The target was the type I restriction enzyme R protein N-terminal domain-containing protein from Bacteroidia.

Target sequence: MQALKLPPFDARVKEEKGKKHIFDIIRKKFVVLTPEEWVRQHFIHFMLAAKYPASLMAVERMVVVNGLRQRADIVLYNRQGKPALIVECKAPEVPVNNTTLAQAARYNIPLQVDYLVVTNGMDNYCILLDKTGQNHQVIGQMPDFETINGKTV

Starting minibinder: MNNEFVGLRLNLEVDKSLEEWEEKLKEFLEELKKKYPSLSYEIEKDKDELIVKIKAGDDKVKIEIKKEDGDPKVKLKGAPSELFSKVQEFLLNQ

Computed backbone of the complex, before any changes:
């Protein structure tokens, strides 16, 4: 697993049947450690360090909005129980560029979230989606939780 | 994101003996010294434990490998640094 440009965290790793597994503190279980999982675990801890409530986070969850079903790598809910921010995690070798961001924005329109993060652990982008999900704005940093929770979009 | 990390840690368990770990760590650290001339390390061992202390300039990391029930438990501890990241990467690739 390569070093990422995300802050390091206290990691628990064990080998089981010849494969490394990493402990996920949100799912409360060991999962197979892949390059993408390494990115996902870094980003979970990044969000927790930024004081995003763990109880409002879900990992690899099927999200249902208006009868449409879509799996999210990480979802943060607001206090009203609505999905408010989605993180799409990619392995570090997968490029993140304008095409990747546009595809991620289009793919996430059905979830009606205010914020989308796309990360490969080397490049991290936070996108503010408009009310229709048709336009997006790259913002310079992730908002704090109270900003996310107070959004009415 | 300006969260301070006090005492970063990796806890790793893999099927590798203390002797295998010592051999692999010595090889890695001798190669790393070629890139970082200020790097020094100390190895302390007994039958049940291997401790490696690594210093490069002001950066310090500590590796403790302790034989317990099952696979030896590897602990990496240190402040965030390039040294920490290099050691963590090495350990995770074993």
């Amino acid at each position: 697993m390569q070093a990422l440009k995300l802050p390091p965290f206290d990691a628990r790793v064990k080998e089981e049947k010849g494969k490394k597994h990493i402990f996920d503190i949100i799912r409360k279980k060991f999962v197979v450690l892949t390059p993408e999982e390494w990115v996902r675990q870094h980003f979970i801890h990044f969000m927790l360090a930024a004081k995003y409530p763990a109880s409002l986070m879900a990992v690899e969850r099927m999200v249902v909005v208006n009868g449409l079903r879509q799996r999210a790598d990480i979802v943060l809910y607001n206090r009203q129980g609505k999905p408010a921010l989605i993180v799409e995690c990619k392995a570090p070798e997968v490029p993140v560029n304008n095409t990747t961001l546009a595809q991620a924005a289009r793919y996430n329109i059905p979830l009606q979230v205010d914020y989308l993060v796309v990360t490969n652990g080397m490049d991290n982008y936070c996108i503010l989606l408009d009310k229709t999900g048709q336009n997006h704005q790259v913002i310079g940093q992730m908002p704090d939780f109270e900003t996310i929770n107070g959004k009415t979009v | 994101m300006n969260n301070e990390f006090v005492g970063l840690r990796l806890n790793l368990e893999v099927d590798k003996s203390l002797e295998e770990w010592e051999e692999k760590l010595k090889e890695f650290l001798e190669e790393l010294k070629k890139k970082y001339p200020s790097l020094s390390y100390e190895i302390e061992k007994d039958k049940d434990e291997l401790i490696v202390k690594i210093k490069a300039g002001d950066d310090k990391v500590k590796i403790e490998i302790k034989k317990e029930d099952g696979d030896p438990k590897v602990k990496l501890k240190g402040a965030p640094s390039e040294l920490f990241s290099k050691v963590q990467e090495f350990l995770l690739n074993q």

All structures and binding effects here are model predictions, and experiments might show otherwise.

The first variant made the replacements L92F and N93L in the binder's second helix. L92 had packed against target V13 and W38 and formed a backbone hydrogen bond with target K20, while N93 had bonded to the backbone of target M1. In this binder, the pair reduced predicted binding, so the starting design remained the reference, the best design so far. No reliable pose emerged, though leucine's inability to make side-chain hydrogen bonds may have contributed.

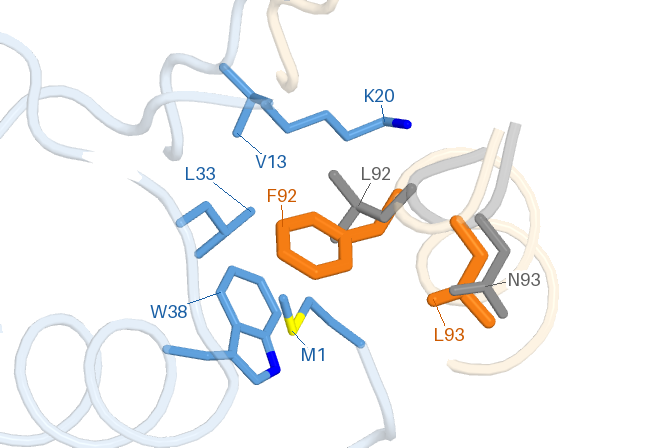
L92F and N93L overlaid on the earlier pose, with old side chains in gray, new ones in orange, and target M1, V13, K20 and W38 in blue. Only one of the repeated predictions is pictured each time, with dashes for its possible hydrogen bonds; only those that persist from model to model count as bonds in the text.

Binder E89 had rested against target Q2. When E89W was introduced into the reference, predicted binding weakened. The variant could not be placed with confidence; a bulky indole perhaps suited this polar neighbor less well than glutamate.

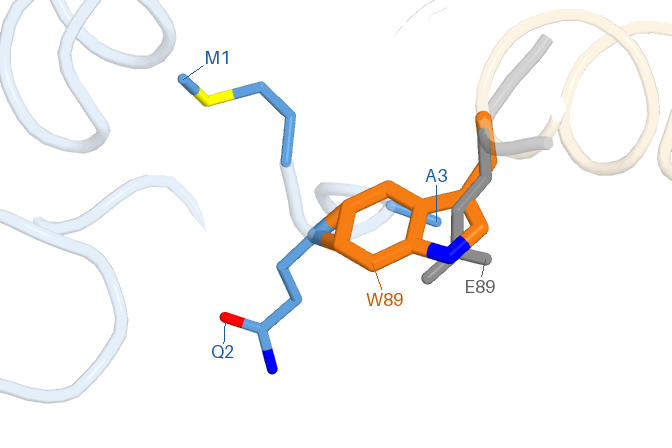
E89W beside target M1, Q2 and A3.

The next variant combined F5V, L10K, L92F and N93V. Binder F5 had made no stable contact, L10 had touched target A11, and L92 and N93 had engaged target V13, W38, K20 and M1. Introduced into the reference, the set produced a loss in computed binding. The pose was uncertain, and no single replacement could be blamed.

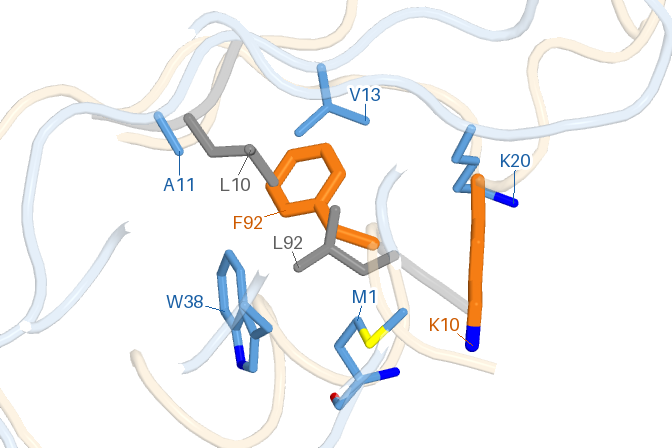
L92F and L10K overlaid on the earlier pose, near target A11, V13 and W38.

G7H and L12I altered a loop glycine that had grazed target D10 and a strand leucine that had packed against target V13. Together they reduced predicted binding. No dependable pose was available to show whether lost glycine flexibility or altered side-chain branching mattered.

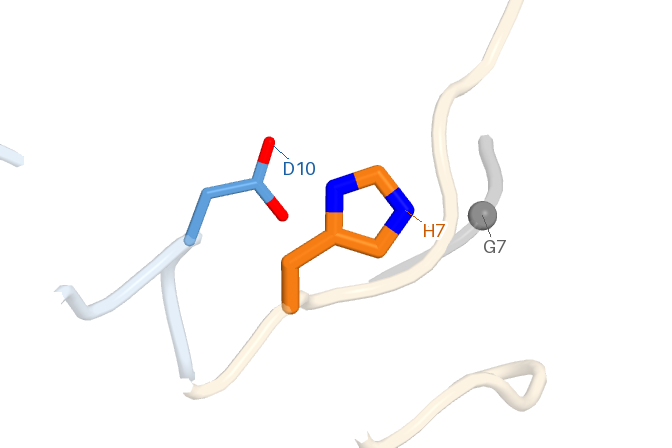
G7H overlaid on the earlier pose, near target D10.

M1N, N3S and F5Y changed the binder's N-terminal loop, at positions without lasting target contacts. When they were introduced, predicted binding was essentially unchanged, and they were not kept. The new residues also found no steady partner, which probably explained the tolerance.

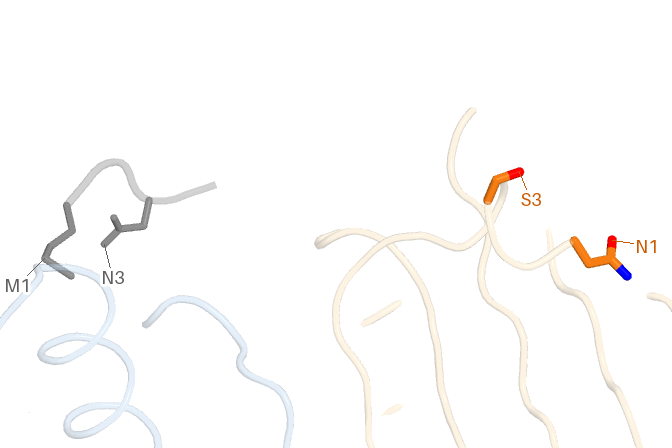
M1N and N3S, with the old binder overlaid on the new pose and no target residue nearby.

F5L, L8E, V14H and L92M came together. Binder F5 had lacked a partner, but L8 had touched target P8, V14 target E15, and L92 target V13, W38 and K20. The combination produced a loss in modelled binding. Its placement was unresolved, although a carboxylate would plausibly pack less well than leucine against a proline ring.

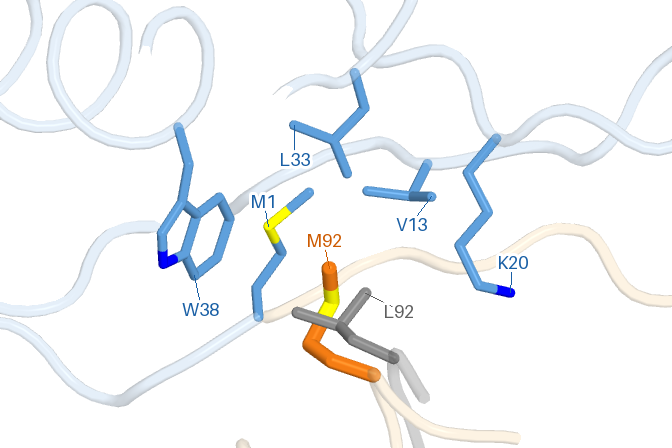
L92M among target V13, K20 and W38.

N11Y was paired with E44D. Binder N11 had formed backbone hydrogen bonds with target A11 and V13 and leaned on target R12, whereas E44 had no stable contact. In this binder, the pair boosted predicted binding, and the variant became the reference. Y11 kept the same contacts, and D44 gained none. An aromatic ring may have covered the arginine better, but neither replacement was tested alone.

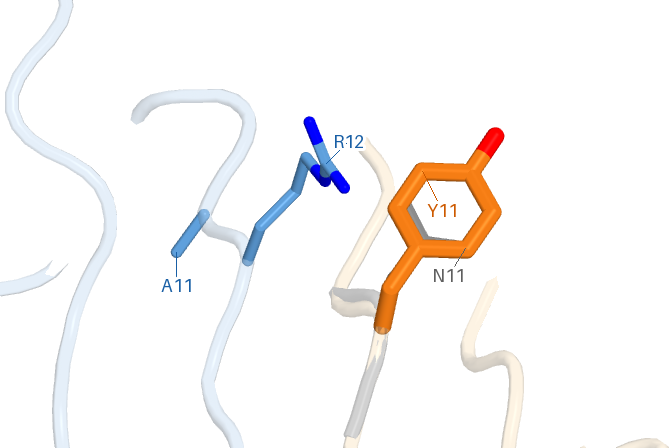
N11Y beside target A11 and R12.

The next variant carried L10V, E13D, V14I and P80K. Binder L10 and V14 had touched target A11 and E15, respectively, and P80 had brushed target P8. Binder E13 had paired with the backbone of target V13 and E15 and lain against K14. When these replacements entered the reference, predicted binding weakened. With no trustworthy pose, the cause remained open.

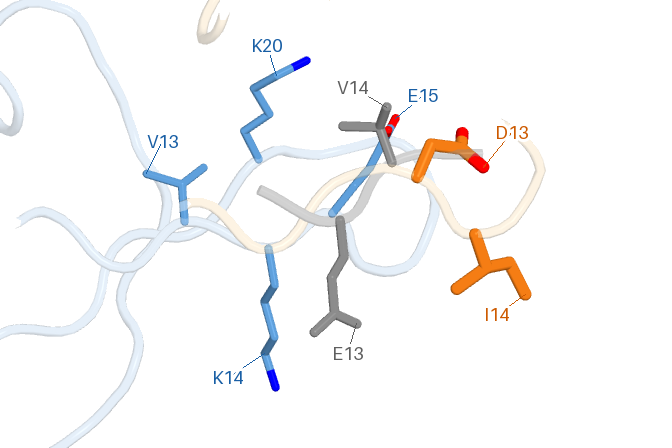
E13D and V14I near target V13, K14 and E15.

L8P, R9K, D15E and S85R followed. Binder L8 had packed against target P8 and F9, R9 had made backbone hydrogen bonds with target D10 and A11, D15 had made one with target E15, and S85 had skimmed target A3. Introduced into the reference, the set produced a large gain in predicted binding and was carried forward.

Binder P8, K9 and E15 preserved the earlier contacts, although E15 lay close to the like-charged target E15. R85 hydrogen-bonded to the backbone of target L4 and L6 and packed against target P8, as binder P80 and F84 now did too. Arginine's reach and hydrogen-bond donors plausibly suited this loop, but its contribution was not isolated.

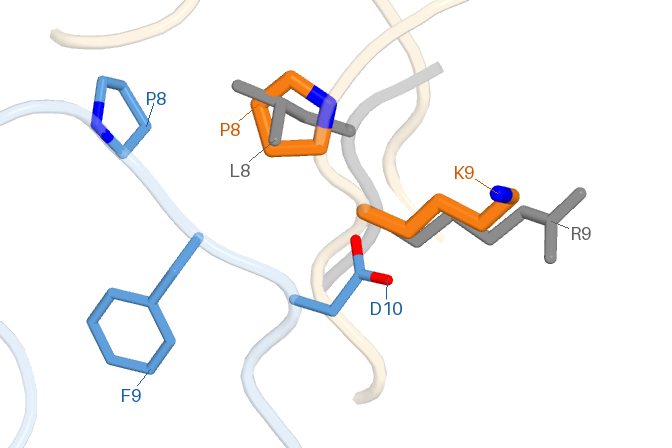
R9K and L8P beside target P8, F9 and D10.

L12F, E13Q and N93V changed the leucine lying on target V13, the glutamate running along target V13 to E15, and the asparagine bonded to target M1. In this binder, they sharply reduced predicted binding. No credible pose was found, leaving crowding by phenylalanine and loss of the asparagine's bond as conjectures.

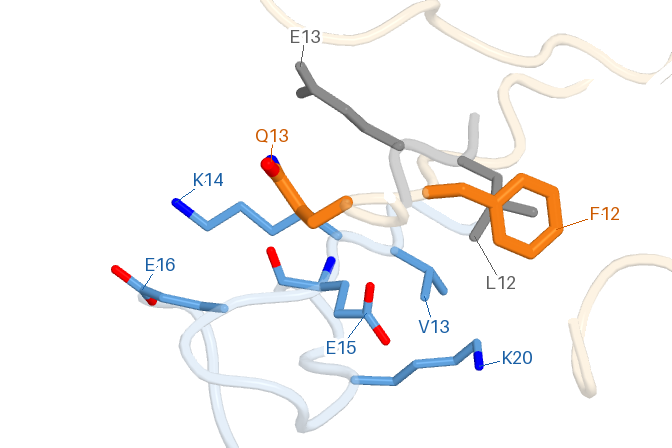
E13Q and L12F overlaid on the earlier pose, near target V13, K14 and E15.

E13H and N93I revisited the residues that had contacted target V13 to E15 and target M1. When they were introduced, computed binding was greatly weakened. H13 retained the strand contacts, but I93 lost the bond to target M1 and only grazed target K20, while binder R85 stopped packing against target P8. This suggested, without proving, that the damage lay along the helix.

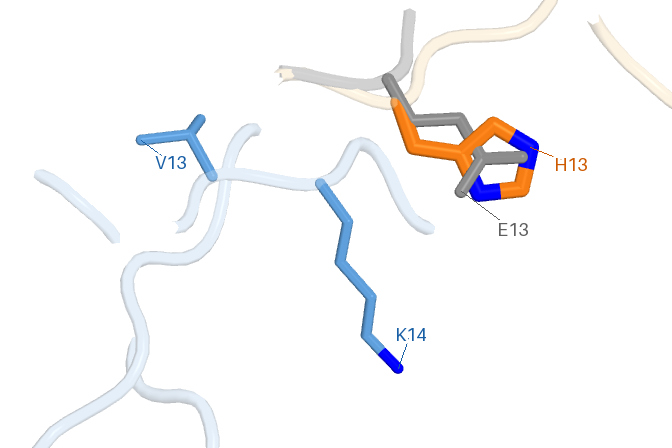
E13H beside target V13 and K14.

K9Y, E89F and L92Y each introduced an aromatic ring. Binder K9 had bonded to target D10 and A11, E89 had lightly touched target M1 to A3, and L92 had contacted target M1, V13, W38 and K20. The set produced a large loss in predicted binding. The bound arrangement was uncertain, but excess bulk at positions 89 and 92 would fit the earlier results.

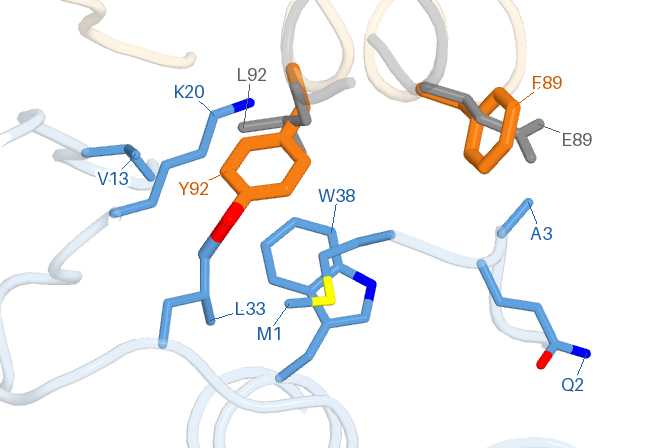
L92Y and E89F near target M1, Q2, V13 and W38.

L92M was then tested alone, changing the leucine nestled among target M1, V13 and W38 and bonded to target K20. In this binder, it reduced predicted binding. M92 kept the packing partners but lost the backbone hydrogen bond, and binder L10 lost contact with target V13. The site therefore appeared to favor leucine's shape as well as its hydrophobicity.

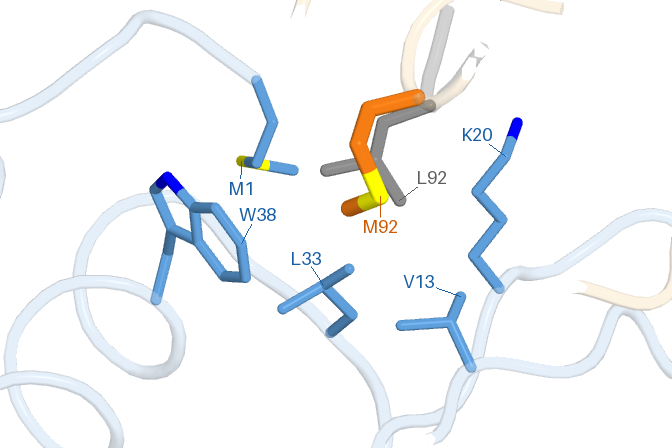
L92M among target M1, V13, K20 and W38.

R85L and N93H replaced the arginine that had engaged target L4, L6 and P8 and the asparagine bonded to target M1. When both were introduced, modelled binding weakened. L85 packed against target A3 and H93 against target M1, without the former hydrogen bonds. Packing apparently could not make up for polar contacts with the loop's backbone.

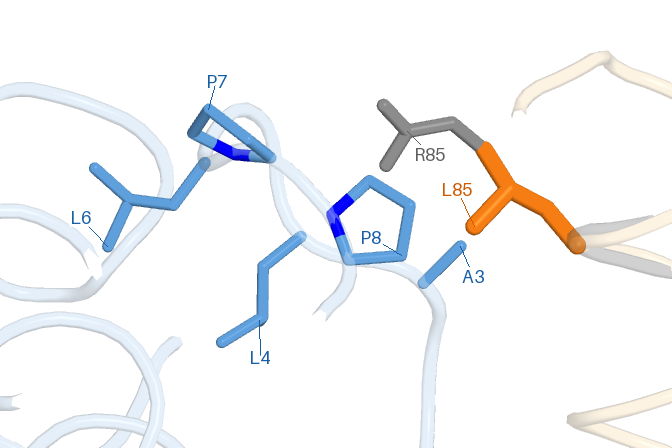
R85L near target A3, L4, L6 and P8.

K9L, L92F and Q94R were combined next. Binder K9 had bonded to target D10 and A11, L92 had sat among target M1, V13 and W38, and Q94 had brushed target K20. Introduced into the reference, they produced a large loss in predicted binding. No pose was reliable enough to explain it, although the result echoed the other replacements of L92.

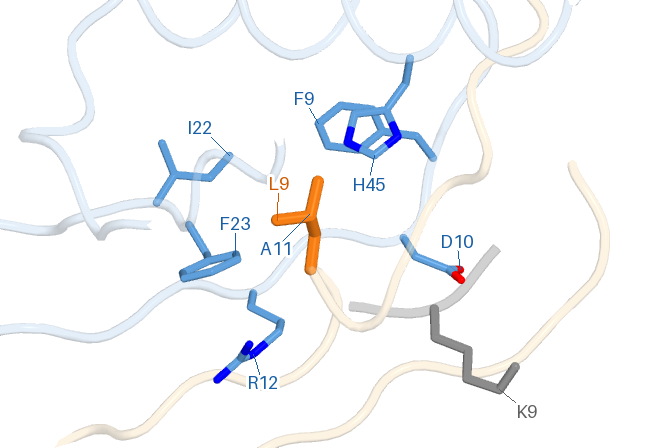
K9L overlaid on the earlier pose, near target F9, D10, A11 and R12.

L10V shortened a strand residue that had packed against target A11 and V13. In this binder, it greatly reduced predicted binding. V10 still touched target A11 but no longer reached V13, suggesting that the loss of one methylene group left a costly gap.

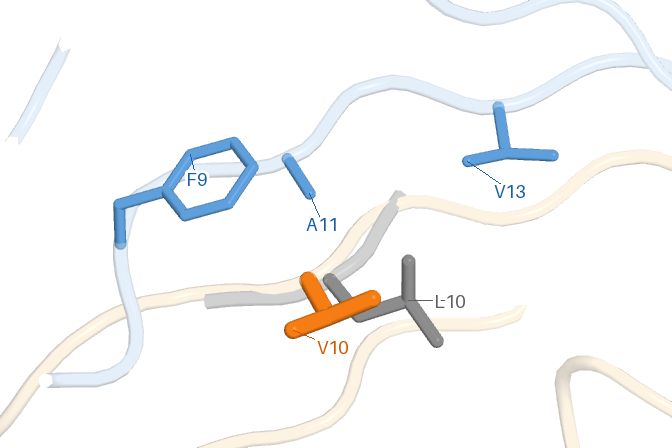
L10V beside target F9, A11 and V13.

Binder F84, in the second helix, had rested on target P8. When F84Y was introduced, predicted binding improved, and the variant became the reference. Y84 kept the same partner. Tyrosine's electron-rich ring may have suited proline better, but the contacts alone did not explain the gain.

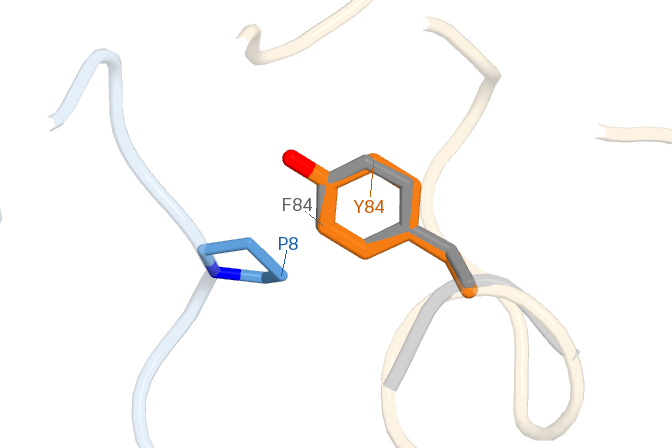
F84Y beside target P8.

N2D, P72T and K75L changed the binder's N-terminal loop and fifth strand, at positions with no persistent target contact. Introduced into the reference, they produced a gain in predicted binding and were kept. The new residues made no stable contacts either, so any benefit was presumably indirect, perhaps from removing a proline from a strand.

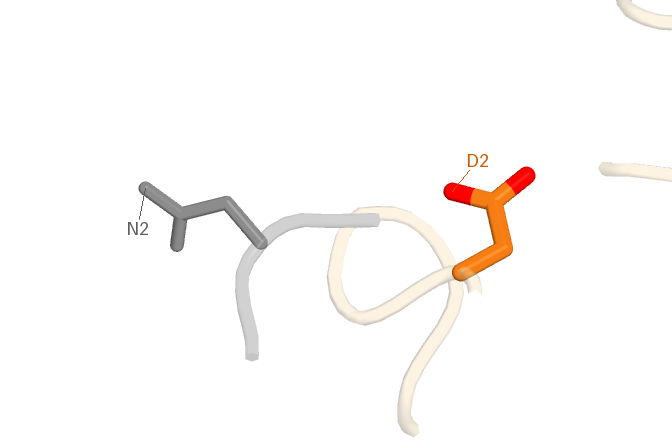
N2D, with the old binder overlaid on the new pose and no target residue nearby.

This variant was the best overall and was predicted to bind far better than the starting design, with a confidently modelled interface. It carried N2D, L8P, R9K, N11Y, D15E, E44D, P72T, K75L, F84Y and S85R.

Final sequence: MDNEFVGPKLYLEVEKSLEEWEEKLKEFLEELKKKYPSLSYEIDKDKDELIVKIKAGDDKVKIEIKKEDGDTKVLLKGAPSELYRKVQEFLLNQ

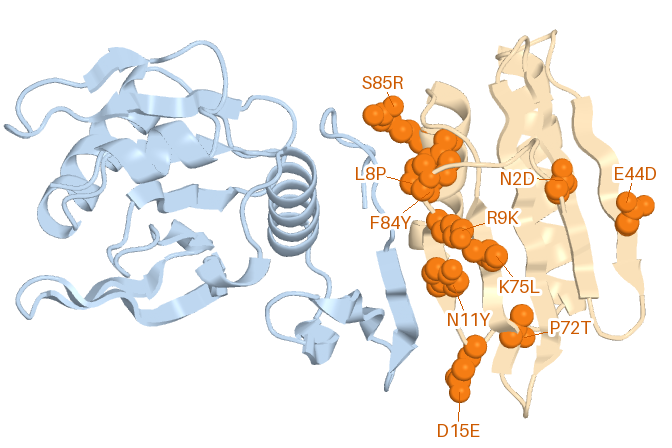
The final complex, with the target in pale blue, the binder in pale orange, and side chains that differ from the start as orange spheres.

The predictions favored a binder whose strand paired, through the backbone of positions 9, 11 and 13, with target A11, V13 and E15. Position 10 needed a hydrophobic side chain long enough to reach target V13, which binder L12 also covered. Tyrosine at position 11, against target R12, was part of a favorable pair of replacements.

Around target P8, the favored design placed prolines at positions 8 and 80, tyrosine at 84 and arginine at 85, with the arginine also bonding to the backbone of target L4. Farther along the helix, the predictions favored leucine at 92, among target M1, V13 and W38, and a hydrogen-bonding asparagine at 93, although that position was never varied alone. They disfavored valine at 10, tryptophan at 89 and methionine at 92, along with every combination that put an aromatic ring at 92 or gave up the asparagine at 93.